The starting design was an antibody Fv, with heavy (HC) and light (LC) chains, modelled against a GntR family transcriptional regulator from Streptomyces.

Target sequence: MPDRDLPPYRRIADDLRAAIATAKLAPGEKLKSENELKDLYGTTRVTVRKALALLKADGLLISEQGRGVFVRQ

Starting design: VH: EVQLQQSGAELVKPGASVKISCKASGYTDTDVSINWVKQSRGKSLEWIGYINTGKGYTNYNQRFKGKATLTVDKSSSTAYIQLNSLTSEDSAVYYCARVRYDYGILEDYWGQGTSVTVSS VL: DIVMTQTTSSLSASLGDRVTISCRASQDIYYLLNWYQQKPDGTVKLLLYYASDLQSGVPSRFSGSGSGTDYSLTISNLEPEDIATYYCQQYFSLTQTFGGGTKLEIK

Backbone model:
């Protein structure tokens, strides 16, 4: 097996990107909160925020004030 | 094992439309996407787009916008692709593929393919 | 669109051999790559996803490697049923794309 020694935030970003690409997460869908994602991936809130920031920078996610993070439509 | 059964081969004239069905047999799953793929004779695979069976969302390859329309009938577990304004360049085998993703695990199963021949 | 290139279009090997099929992406795709097998009768199966993870039921003689833009499928101990065309596919971008395929013949 190839060694995929990636930082945790990159692995989380890869997983969420795959979920979007496969339509597990649909356009317009609200993501789990940072706390929920932190618990799901067994990591820190800071790590989750880094992963989400990558996907926002790539135009796949958007934040809506007071409402959460959504898959871009 | 999940099986996808596609409708039979089509021989049609230029300008016509066709509708290909893709039915899951022996299992119904509401949290998947049905992807459609074109393969012209002797050539590679080309992704057309997907439709999410539970939520109804679609995502199309820009090249197929206006050419292809993806729909799903949840009650019969059947997905469809409609191809419009057919030309000889649309002659190909069309596959459906059922994709399920669950946190790090991807499952993917393909139908047998449907041949479409557009001839004058 | 991300262009996926398989420079070897066909390849011949003997039973029991180990072969490696290459795939190059036009940009980093961060392991978001599938490998597919298409048999001569047209049957298509997913072998590997996320560059190297085996789909359920796929023999362990299939393995994947690579990173960044360069990825490979390795088939060890070739068997007669491995006669097929092998395609890579990226799902990093919303518009998914396939490589041109590598046809594997045995003998």
């Amino acid at each position: 097996m190839p060694d995929r020694d990636l930082p945790p935030y990159r692995r989380i970003a890869d997983d969420l990107r795959a979920a979007i690409a496969t339509a597990k997460l649909a356009p317009g869908e609200k993501l789990k909160s940072e706390n929920e994602l932190k618990d799901l991936y067994g990591t820190t809130r800071v790590t989750v925020r880094k992963a989400l920031a990558l996907l926002k920078a790539d135009g796949l996610l958007i934040s809506e004030q007071g409402r959460g993070v959504f898959v871009r439509q | 094992e999940v099986q996808l059964q596609q409708s039979g081969a089509e021989l049609v004239k230029p300008g016509a439309s066709v509708k290909i069905s893709c039915k899951a047999s022996g299992y119904t799953d509401t949290d998947v996407s049905i992807n459609w793929v074109k393969q012209s004779r002797g050539k590679s695979l080309e992704w057309i787009g997907y439709i999410n069976t539970g939520k109804g969302y679609t995502n199309y390859n820009q090249r197929f916008k206006g050419k292809a329309t993806l729909t799903v009938d949840k009650s019969s577990s059947t997905a469809y692709i409609q191809l419009n304004s057919l030309t000889s360049e649309d002659s190909a085998v069309y596959y459906c593929a059922r994709v399920r993703y669950d946190y790090g695990i991807l499952e993917d199963y393909w139908g047998q393919g449907t041949s479409v021949t557009v001839s004058s | 669109d991300i262009v996926m290139t398989q420079t070897t279009s066909s390849l011949s090997a003997s039973l029991g051999d180990r072969v490696t099929i290459s795939c190059r992406a036009s940009q980093d795709i961060y392991y978001l790559l599938n490998w597919y097998q298409q048999k001569p009768d047209g049957t298509v199966k997913l072998l590997l996803y996320y560059a190297s993870d085996l789909q359920s039921g796929v023999p362990s003689r299939f393995s994947g490697s690579g990173s960044g833009t360069d990825y490979s499928l390795t088939i060890s101990n070739l068997e007669p049923e491995d006669i097929a065309t092998y395609y890579c596919q990226q799902y990093f971008s919303l518009t998914q794309t396939f490589g041109g395929g590598t046809k594997l013949e045995i003998k």

All structures and binding outcomes here were computed, and none was measured. Numbering is sequential along each chain.

The Fv straddled the target helix carrying Asp14 through Thr22. HC covered the helix's end and the following loop, with HC Asp31 and Lys55 forming salt bridges to target Lys24 and Glu29, respectively. LC lay along the helix and reached target Arg4 and Leu6 near the N-terminus.

## Step 1: HC Y57N and LC L94I

HC Y57N replaced a tyrosine resting on target Ala26 and Pro27, and LC L94I a leucine touching target Leu60. Predicted affinity was about the same, so the start remained the running best. HC Asn57 kept the Ala26 contact and hydrogen-bonded to the Pro27 backbone, while LC Ile94 made no lasting contact. Either the changes offset each other or neither mattered much.

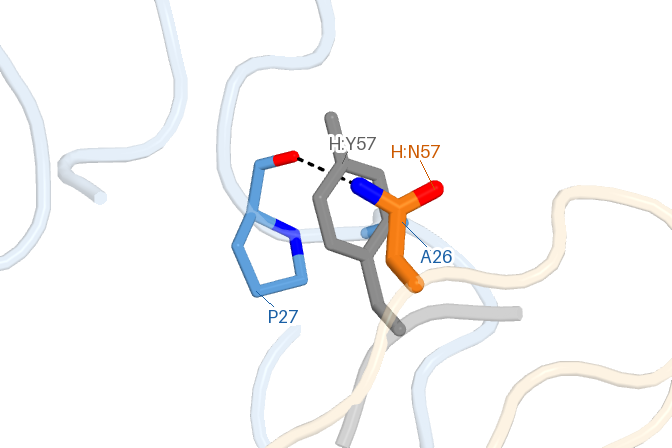
HC Y57N beside target Ala26 and Pro27, with the old side chain gray, the new one orange and target residues blue. These views use one predicted model apiece and draw its polar contacts as dashes; the text follows the consensus of the predictions, so the two can differ.

## Step 2: HC N52H

HC N52H changed an asparagine that hydrogen-bonded to the backbone of target Ala23. Predicted binding was essentially unchanged, and the mutation was not kept. The histidine lay against Ala23, and HC Asp31 gained packing with target Lys24, perhaps compensating for the lost bond.

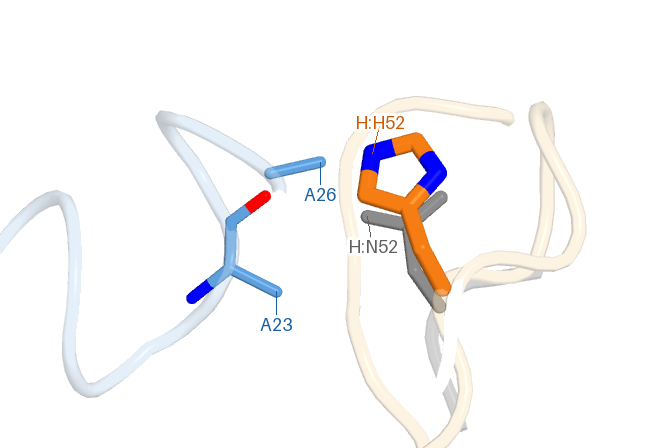
HC N52H beside target Ala23 and Ala26.

## Step 3: HC Y57I and Y101R

HC Y57I altered the contact with target Ala26 and Pro27. HC Y101R replaced a CDR-H3 tyrosine that hydrogen-bonded to target Asp15 and covered Ala18, Ala19, Thr22 and Lys24. The pair was predicted to bind more weakly.

HC Ile57 touched only Ala26. HC Arg101 formed a salt bridge with Asp15 and a hydrogen bond with Thr22. Despite added contacts with target Arg11 and Lys32, HC Val99 left Thr22, LC Tyr91 left target Ala21, and LC Phe92 lost its backbone bond to target Arg17. The Fv may have sat less snugly on the helix.

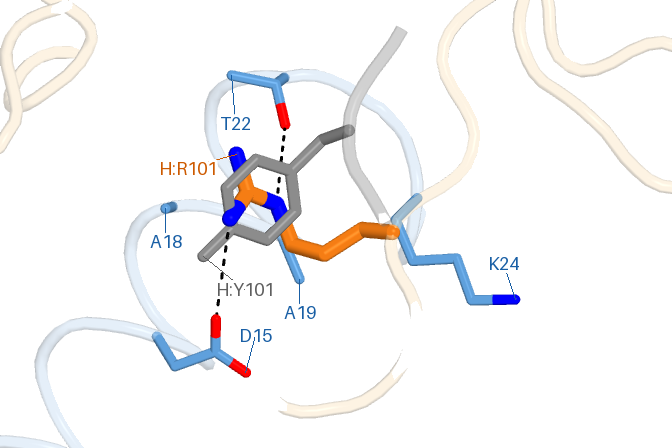
HC Y101R among target Asp15, Ala18, Ala19, Thr22 and Lys24.

## Step 4: LC Y31I

LC Y31I removed a CDR-L1 ring lying against target Arg4 and Leu6. Predicted affinity was much lower. No reliable bound structure emerged, but this lone mutation showed that the position mattered. A flat ring probably covered the arginine and leucine better than a short, branched side chain could.

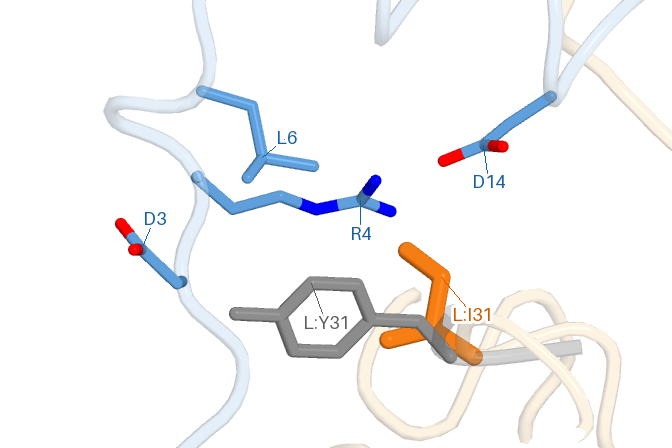
LC Y31I near target Asp3, Arg4, Leu6 and Asp14.

## Step 5: LC D53E and Y91N

LC D53E lengthened the acid paired with target Arg4, while LC Y91N replaced a ring covering target Ala18 and Ala21. The variant was predicted to bind far more weakly and could not be placed with confidence. Asparagine may have left the alanines uncovered, or glutamate may have misaligned the salt bridge.

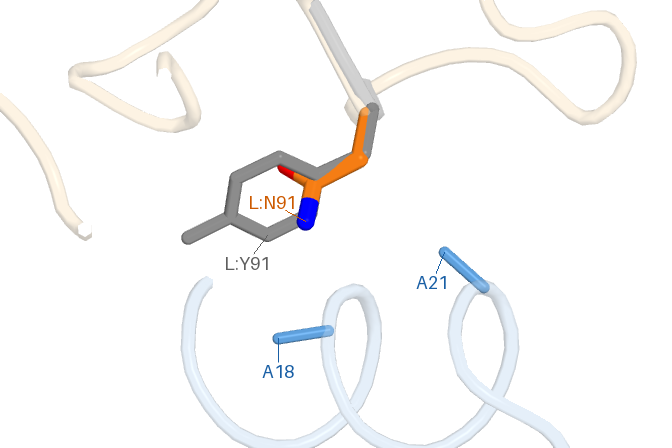
LC Y91N, overlaid on the earlier design's pose, beside target Ala18 and Ala21.

## Step 6: HC Y57W and Y101S

HC Y57W enlarged the ring on target Ala26 and Pro27, and HC Y101S shrank the residue spanning target Asp15 to Lys24. Predicted affinity was lower. The tryptophan retained both contacts, but the serine reached only Lys24, and LC lost its contacts with target Ala21 through Tyr91 and Leu60 through Leu94, plus the backbone bond to Arg17. Uncovering the helix was the likelier cause, though neither mutation was tried alone.

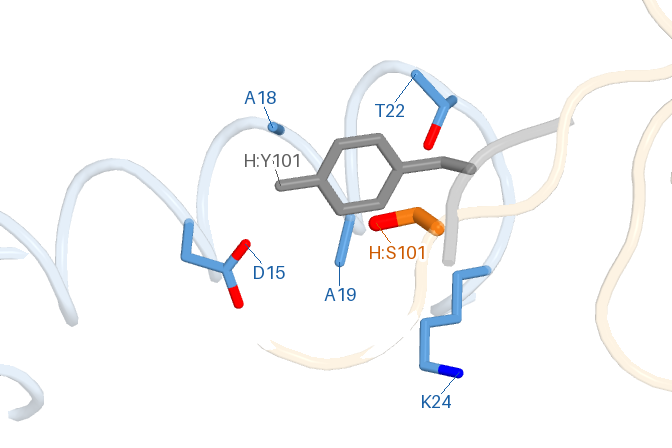
HC Y101S with target Asp15, Ala18, Ala19, Thr22 and Lys24.

## Step 7: HC S33Y and Y50E

HC S33Y replaced a serine hydrogen-bonded to the backbone of target Thr22, and HC Y50E a tyrosine against target Ala23. Modelled affinity was much lower, with no dependable picture of the complex. The new tyrosine could have crowded the helix's end, where backbone carbonyls would also be poor neighbours for a glutamate.

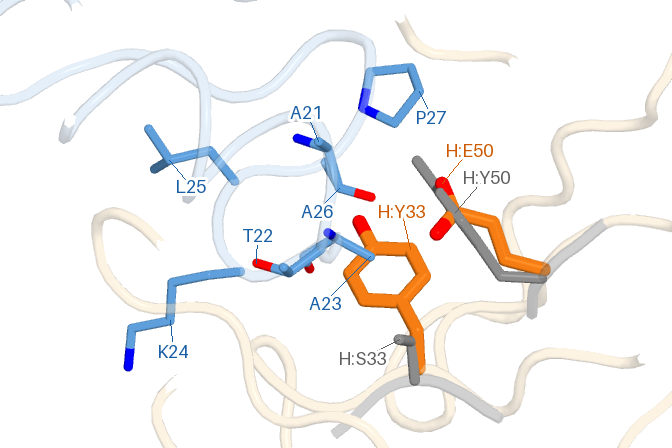
HC S33Y and Y50E, overlaid on the earlier design's pose, along target Ala21 to Pro27.

## Step 8: LC Y50F and L94T

LC Y50F took the hydroxyl from a tyrosine that touched and hydrogen-bonded to target Arg4 and Asp14. LC L94T put a polar residue at the contact with target Leu60. Together they were predicted to bind much more weakly. The bound arrangement was uncertain, so contacts could not explain the drop or assign it to either mutation.

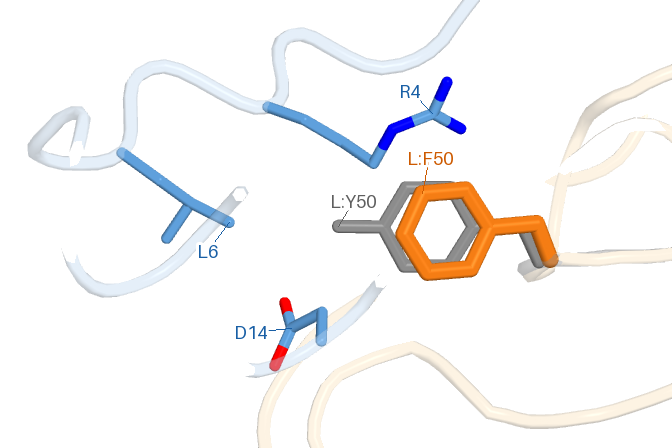
LC Y50F, overlaid on the earlier design's pose, near target Arg4, Leu6 and Asp14.

## Step 9: HC Y103F and LC L32Y

HC Y103F modified the ring touching target Leu40 and Tyr41, and LC L32Y enlarged a leucine against target Arg17. Predicted affinity was far lower, and the Fv found no convincing placement. Tyrosine may have been too long so close to the helix, although the missing HC hydroxyl could also have contributed.

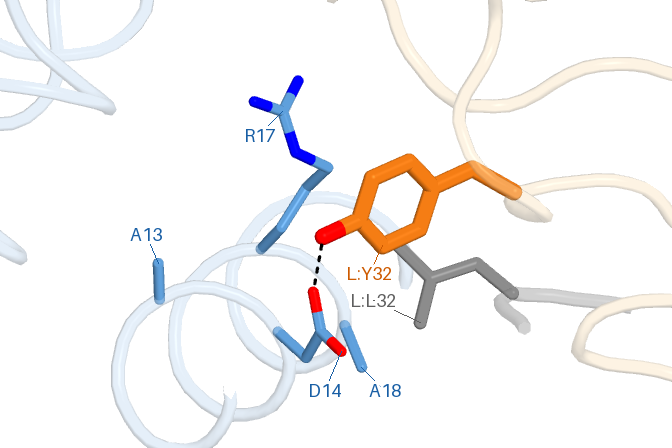
LC L32Y beside target Ala13, Asp14, Arg17 and Ala18.

## Step 10: HC Y50F and K55S

In CDR-H2, HC Y50F altered the ring on target Ala23, and HC K55S removed the lysine paired with target Glu29. This design was expected to bind much more weakly, and its modelled complex was unreliable. Serine could not replace the charge pair, a plausible cost that could not be separated from losing the tyrosine hydroxyl.

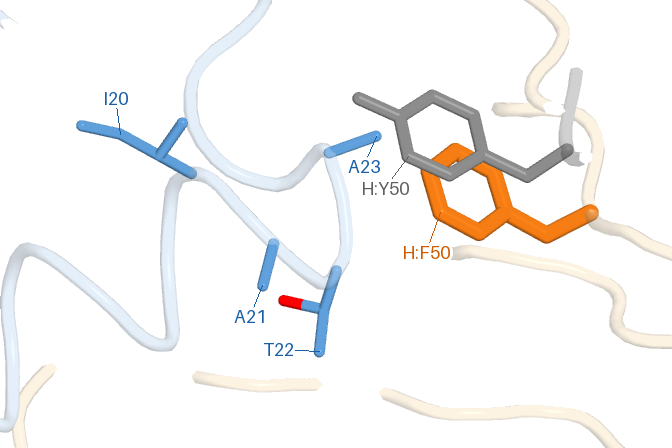
HC Y50F beside target Ile20 to Ala23.

## Step 11: HC Y101R and LC Y30L

HC Y101R again replaced the ring spanning target Asp15 to Lys24, now with LC Y30L at a tyrosine touching target Arg10. Predicted affinity was lower. HC Arg101 paired with Asp15, while LC Leu30 only grazed target Arg10, Asp14 and Arg17. The helix contacts lost in step 3 disappeared again, suggesting that a salt bridge was a poor exchange for the broad ring of HC Tyr101.

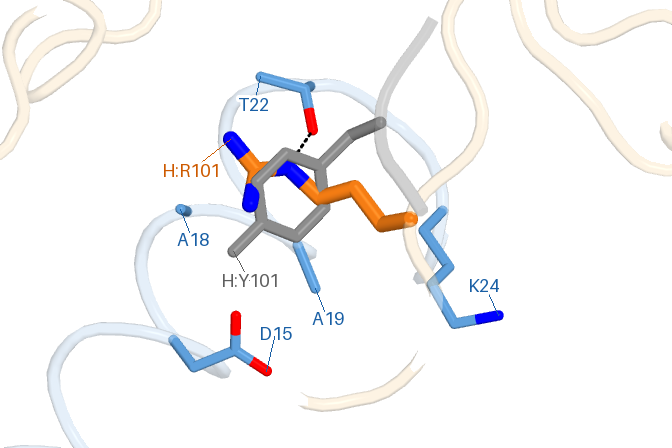
HC Y101R against target Asp15, Ala18, Ala19, Thr22 and Lys24.

## Step 12: LC Y30S and L32H

LC Y30S and L32H changed the CDR-L1 residues resting on target Arg10 and Arg17, respectively. The design was predicted to bind more tightly and became the running best.

LC Ser30 hydrogen-bonded to target Asp14. LC His32 bonded to that residue's backbone and fitted against Asp14, Arg17 and Ala18. Compact polar side chains apparently suited this charged stretch of helix better than packing alone, though the gain belonged to the pair.

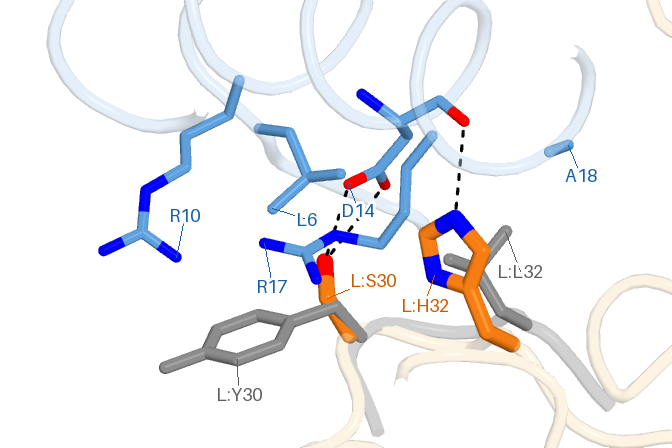
LC Y30S and L32H with target Arg10, Asp14, Arg17 and Ala18.

## Step 13: LC S30T and F92S

LC S30T added a methyl to the serine bonded to target Asp14. LC F92S replaced a phenylalanine that lay along target Arg17 and bonded to it through its own backbone. Predicted affinity was much lower than for the running best, with no trustworthy bound structure. Losing the ring's cover over Arg17 was one possible cause, and crowding by threonine another.

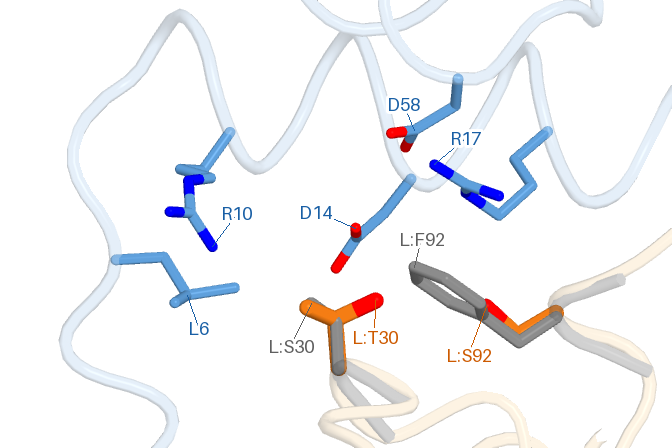
LC S30T and F92S, overlaid on the earlier design's pose, near target Arg10, Asp14, Arg17 and Asp58.

## Step 14: HC Y57A

HC Y57A cut back a tyrosine that by now touched only target Pro27. Predicted affinity was higher, and the mutation joined the running best. Alanine kept that contact, while HC Tyr50 reached Pro27 and HC Asn52 reached target Ala26. Removing bulk probably let CDR-H2 settle closer to the target loop.

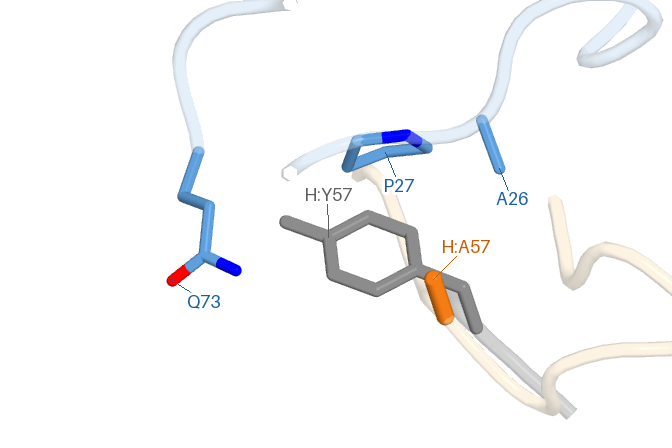
HC Y57A near target Ala26, Pro27 and Gln73.

## Step 15: HC N52H and LC S52L

HC N52H replaced the asparagine bonded to the target Ala23 backbone and touching Ala26. LC S52L replaced a serine hydrogen-bonded to target Arg4. The pair was predicted to bind more tightly, and both were carried forward.

HC His52 lay against both alanines and LC Leu52 against Arg4, trading hydrogen bonds for packing. HC Tyr103 left target Leu40, and HC Gly104 lost its backbone bond to target Asp15. Since N52H alone had been neutral, the gain may have come from the leucine or from histidine's altered surroundings.

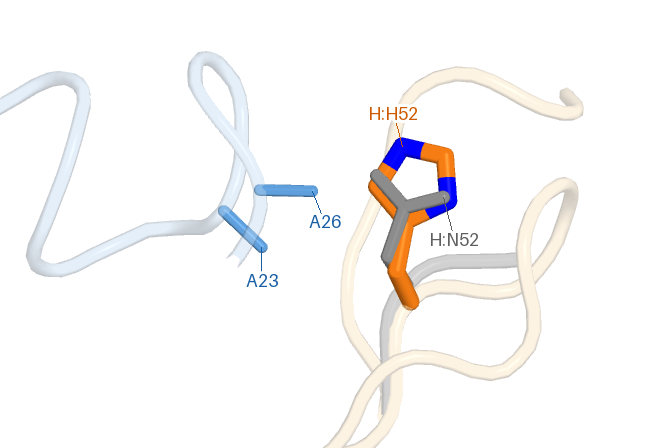
HC N52H against target Ala23 and Ala26.

## Step 16: HC V99D and L106F

HC V99D and L106F changed two aliphatic CDR-H3 residues touching target Thr22. Predicted affinity was far lower. The phenylalanine still met Thr22, but the aspartate had no stable partner, and target Lys24 lost both its packing with HC Tyr101 and its salt bridge with HC Asp102. A charge in a nonpolar spot, or the extra bulk, may have displaced the loop.

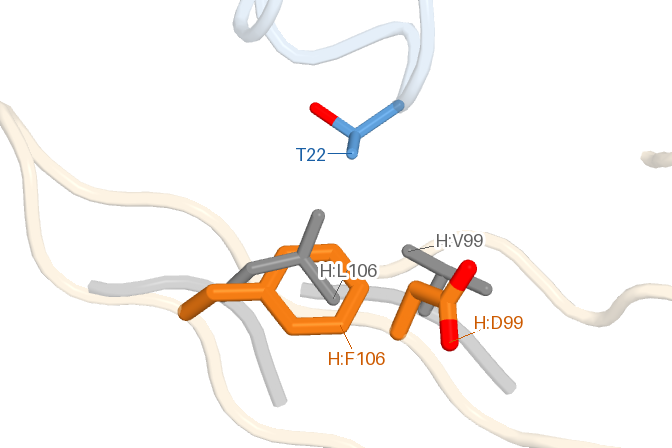
HC V99D and L106F around target Thr22.

## Step 17: LC Y50K and Y91F

LC Y50K replaced the tyrosine engaging target Arg4 and Asp14, and LC Y91F removed the hydroxyl from the ring on target Ala18 and Ala21. Predicted affinity was about level, so the running best stood. LC Phe91 retained both alanine contacts, suggesting that the ring was what counted there. LC Lys50 kept only the backbone bond to Arg4, and the contacts did not explain why this cost so little. It cautioned against blaming step 8 simply on a lost bond to Asp14.

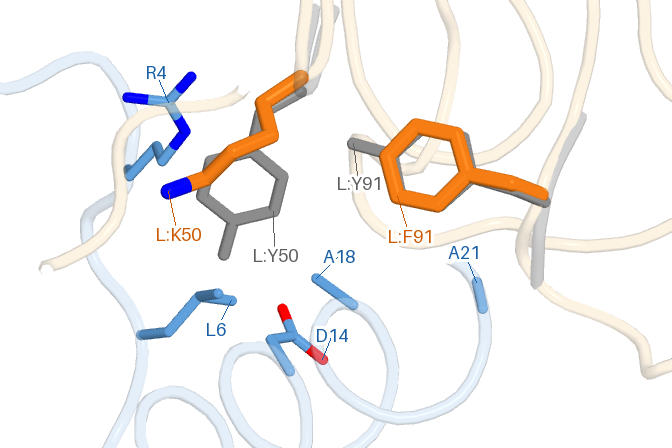
LC Y50K and Y91F with target Arg4, Asp14, Ala18 and Ala21.

## The final design and what the target favored

The overall best was the step 15 design, carrying HC N52H and Y57A with LC Y30S, L32H and S52L. It was predicted to bind far more tightly than the start, with a confidently modelled interface.

Final design: VH: EVQLQQSGAELVKPGASVKISCKASGYTDTDVSINWVKQSRGKSLEWIGYIHTGKGATNYNQRFKGKATLTVDKSSSTAYIQLNSLTSEDSAVYYCARVRYDYGILEDYWGQGTSVTVSS VL: DIVMTQTTSSLSASLGDRVTISCRASQDISYHLNWYQQKPDGTVKLLLYYALDLQSGVPSRFSGSGSGTDYSLTISNLEPEDIATYYCQQYFSLTQTFGGGTKLEIK

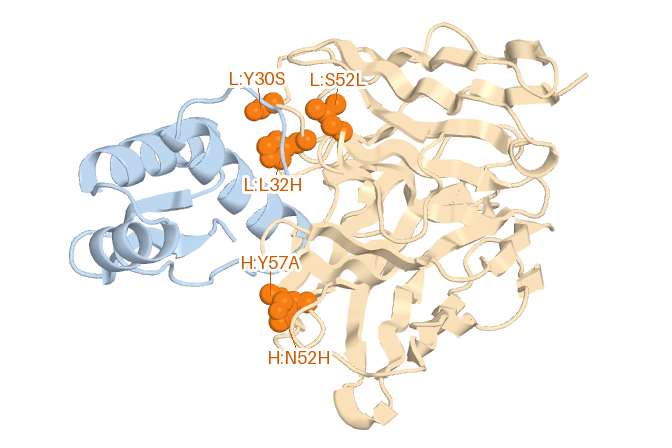
The final complex, with the target pale blue, the binder pale orange and side chains that differ from the start as orange spheres.

The predictions favored aromatic cover on the target helix and N-terminal segment: HC Tyr101 over target Ala18, Ala19 and Thr22, a ring at LC 91 over Ala18 and Ala21, LC Phe92 along Arg17, and LC Tyr31 against Arg4 and Leu6. Of these, only LC Tyr31 was tested alone. Near target Asp14, they favored compact hydrogen-bonding residues, LC Ser30 with His32.

At the target's Ala23 to Pro27 loop, they preferred a small side chain at HC 57, and HC His52 helped when paired with LC Leu52 on target Arg4. The best design also kept HC Ser33 and Tyr50 at the helix's end, aliphatic HC Val99 and Leu106 on target Thr22, and salt bridges to target Arg4, Lys24 and Glu29.

Judging mostly from paired mutations, the predictions argued against removing those covering rings, adding bulk or acids around target Thr22 and Ala23, placing tyrosine at LC 32, or giving up the HC lysine opposite target Glu29.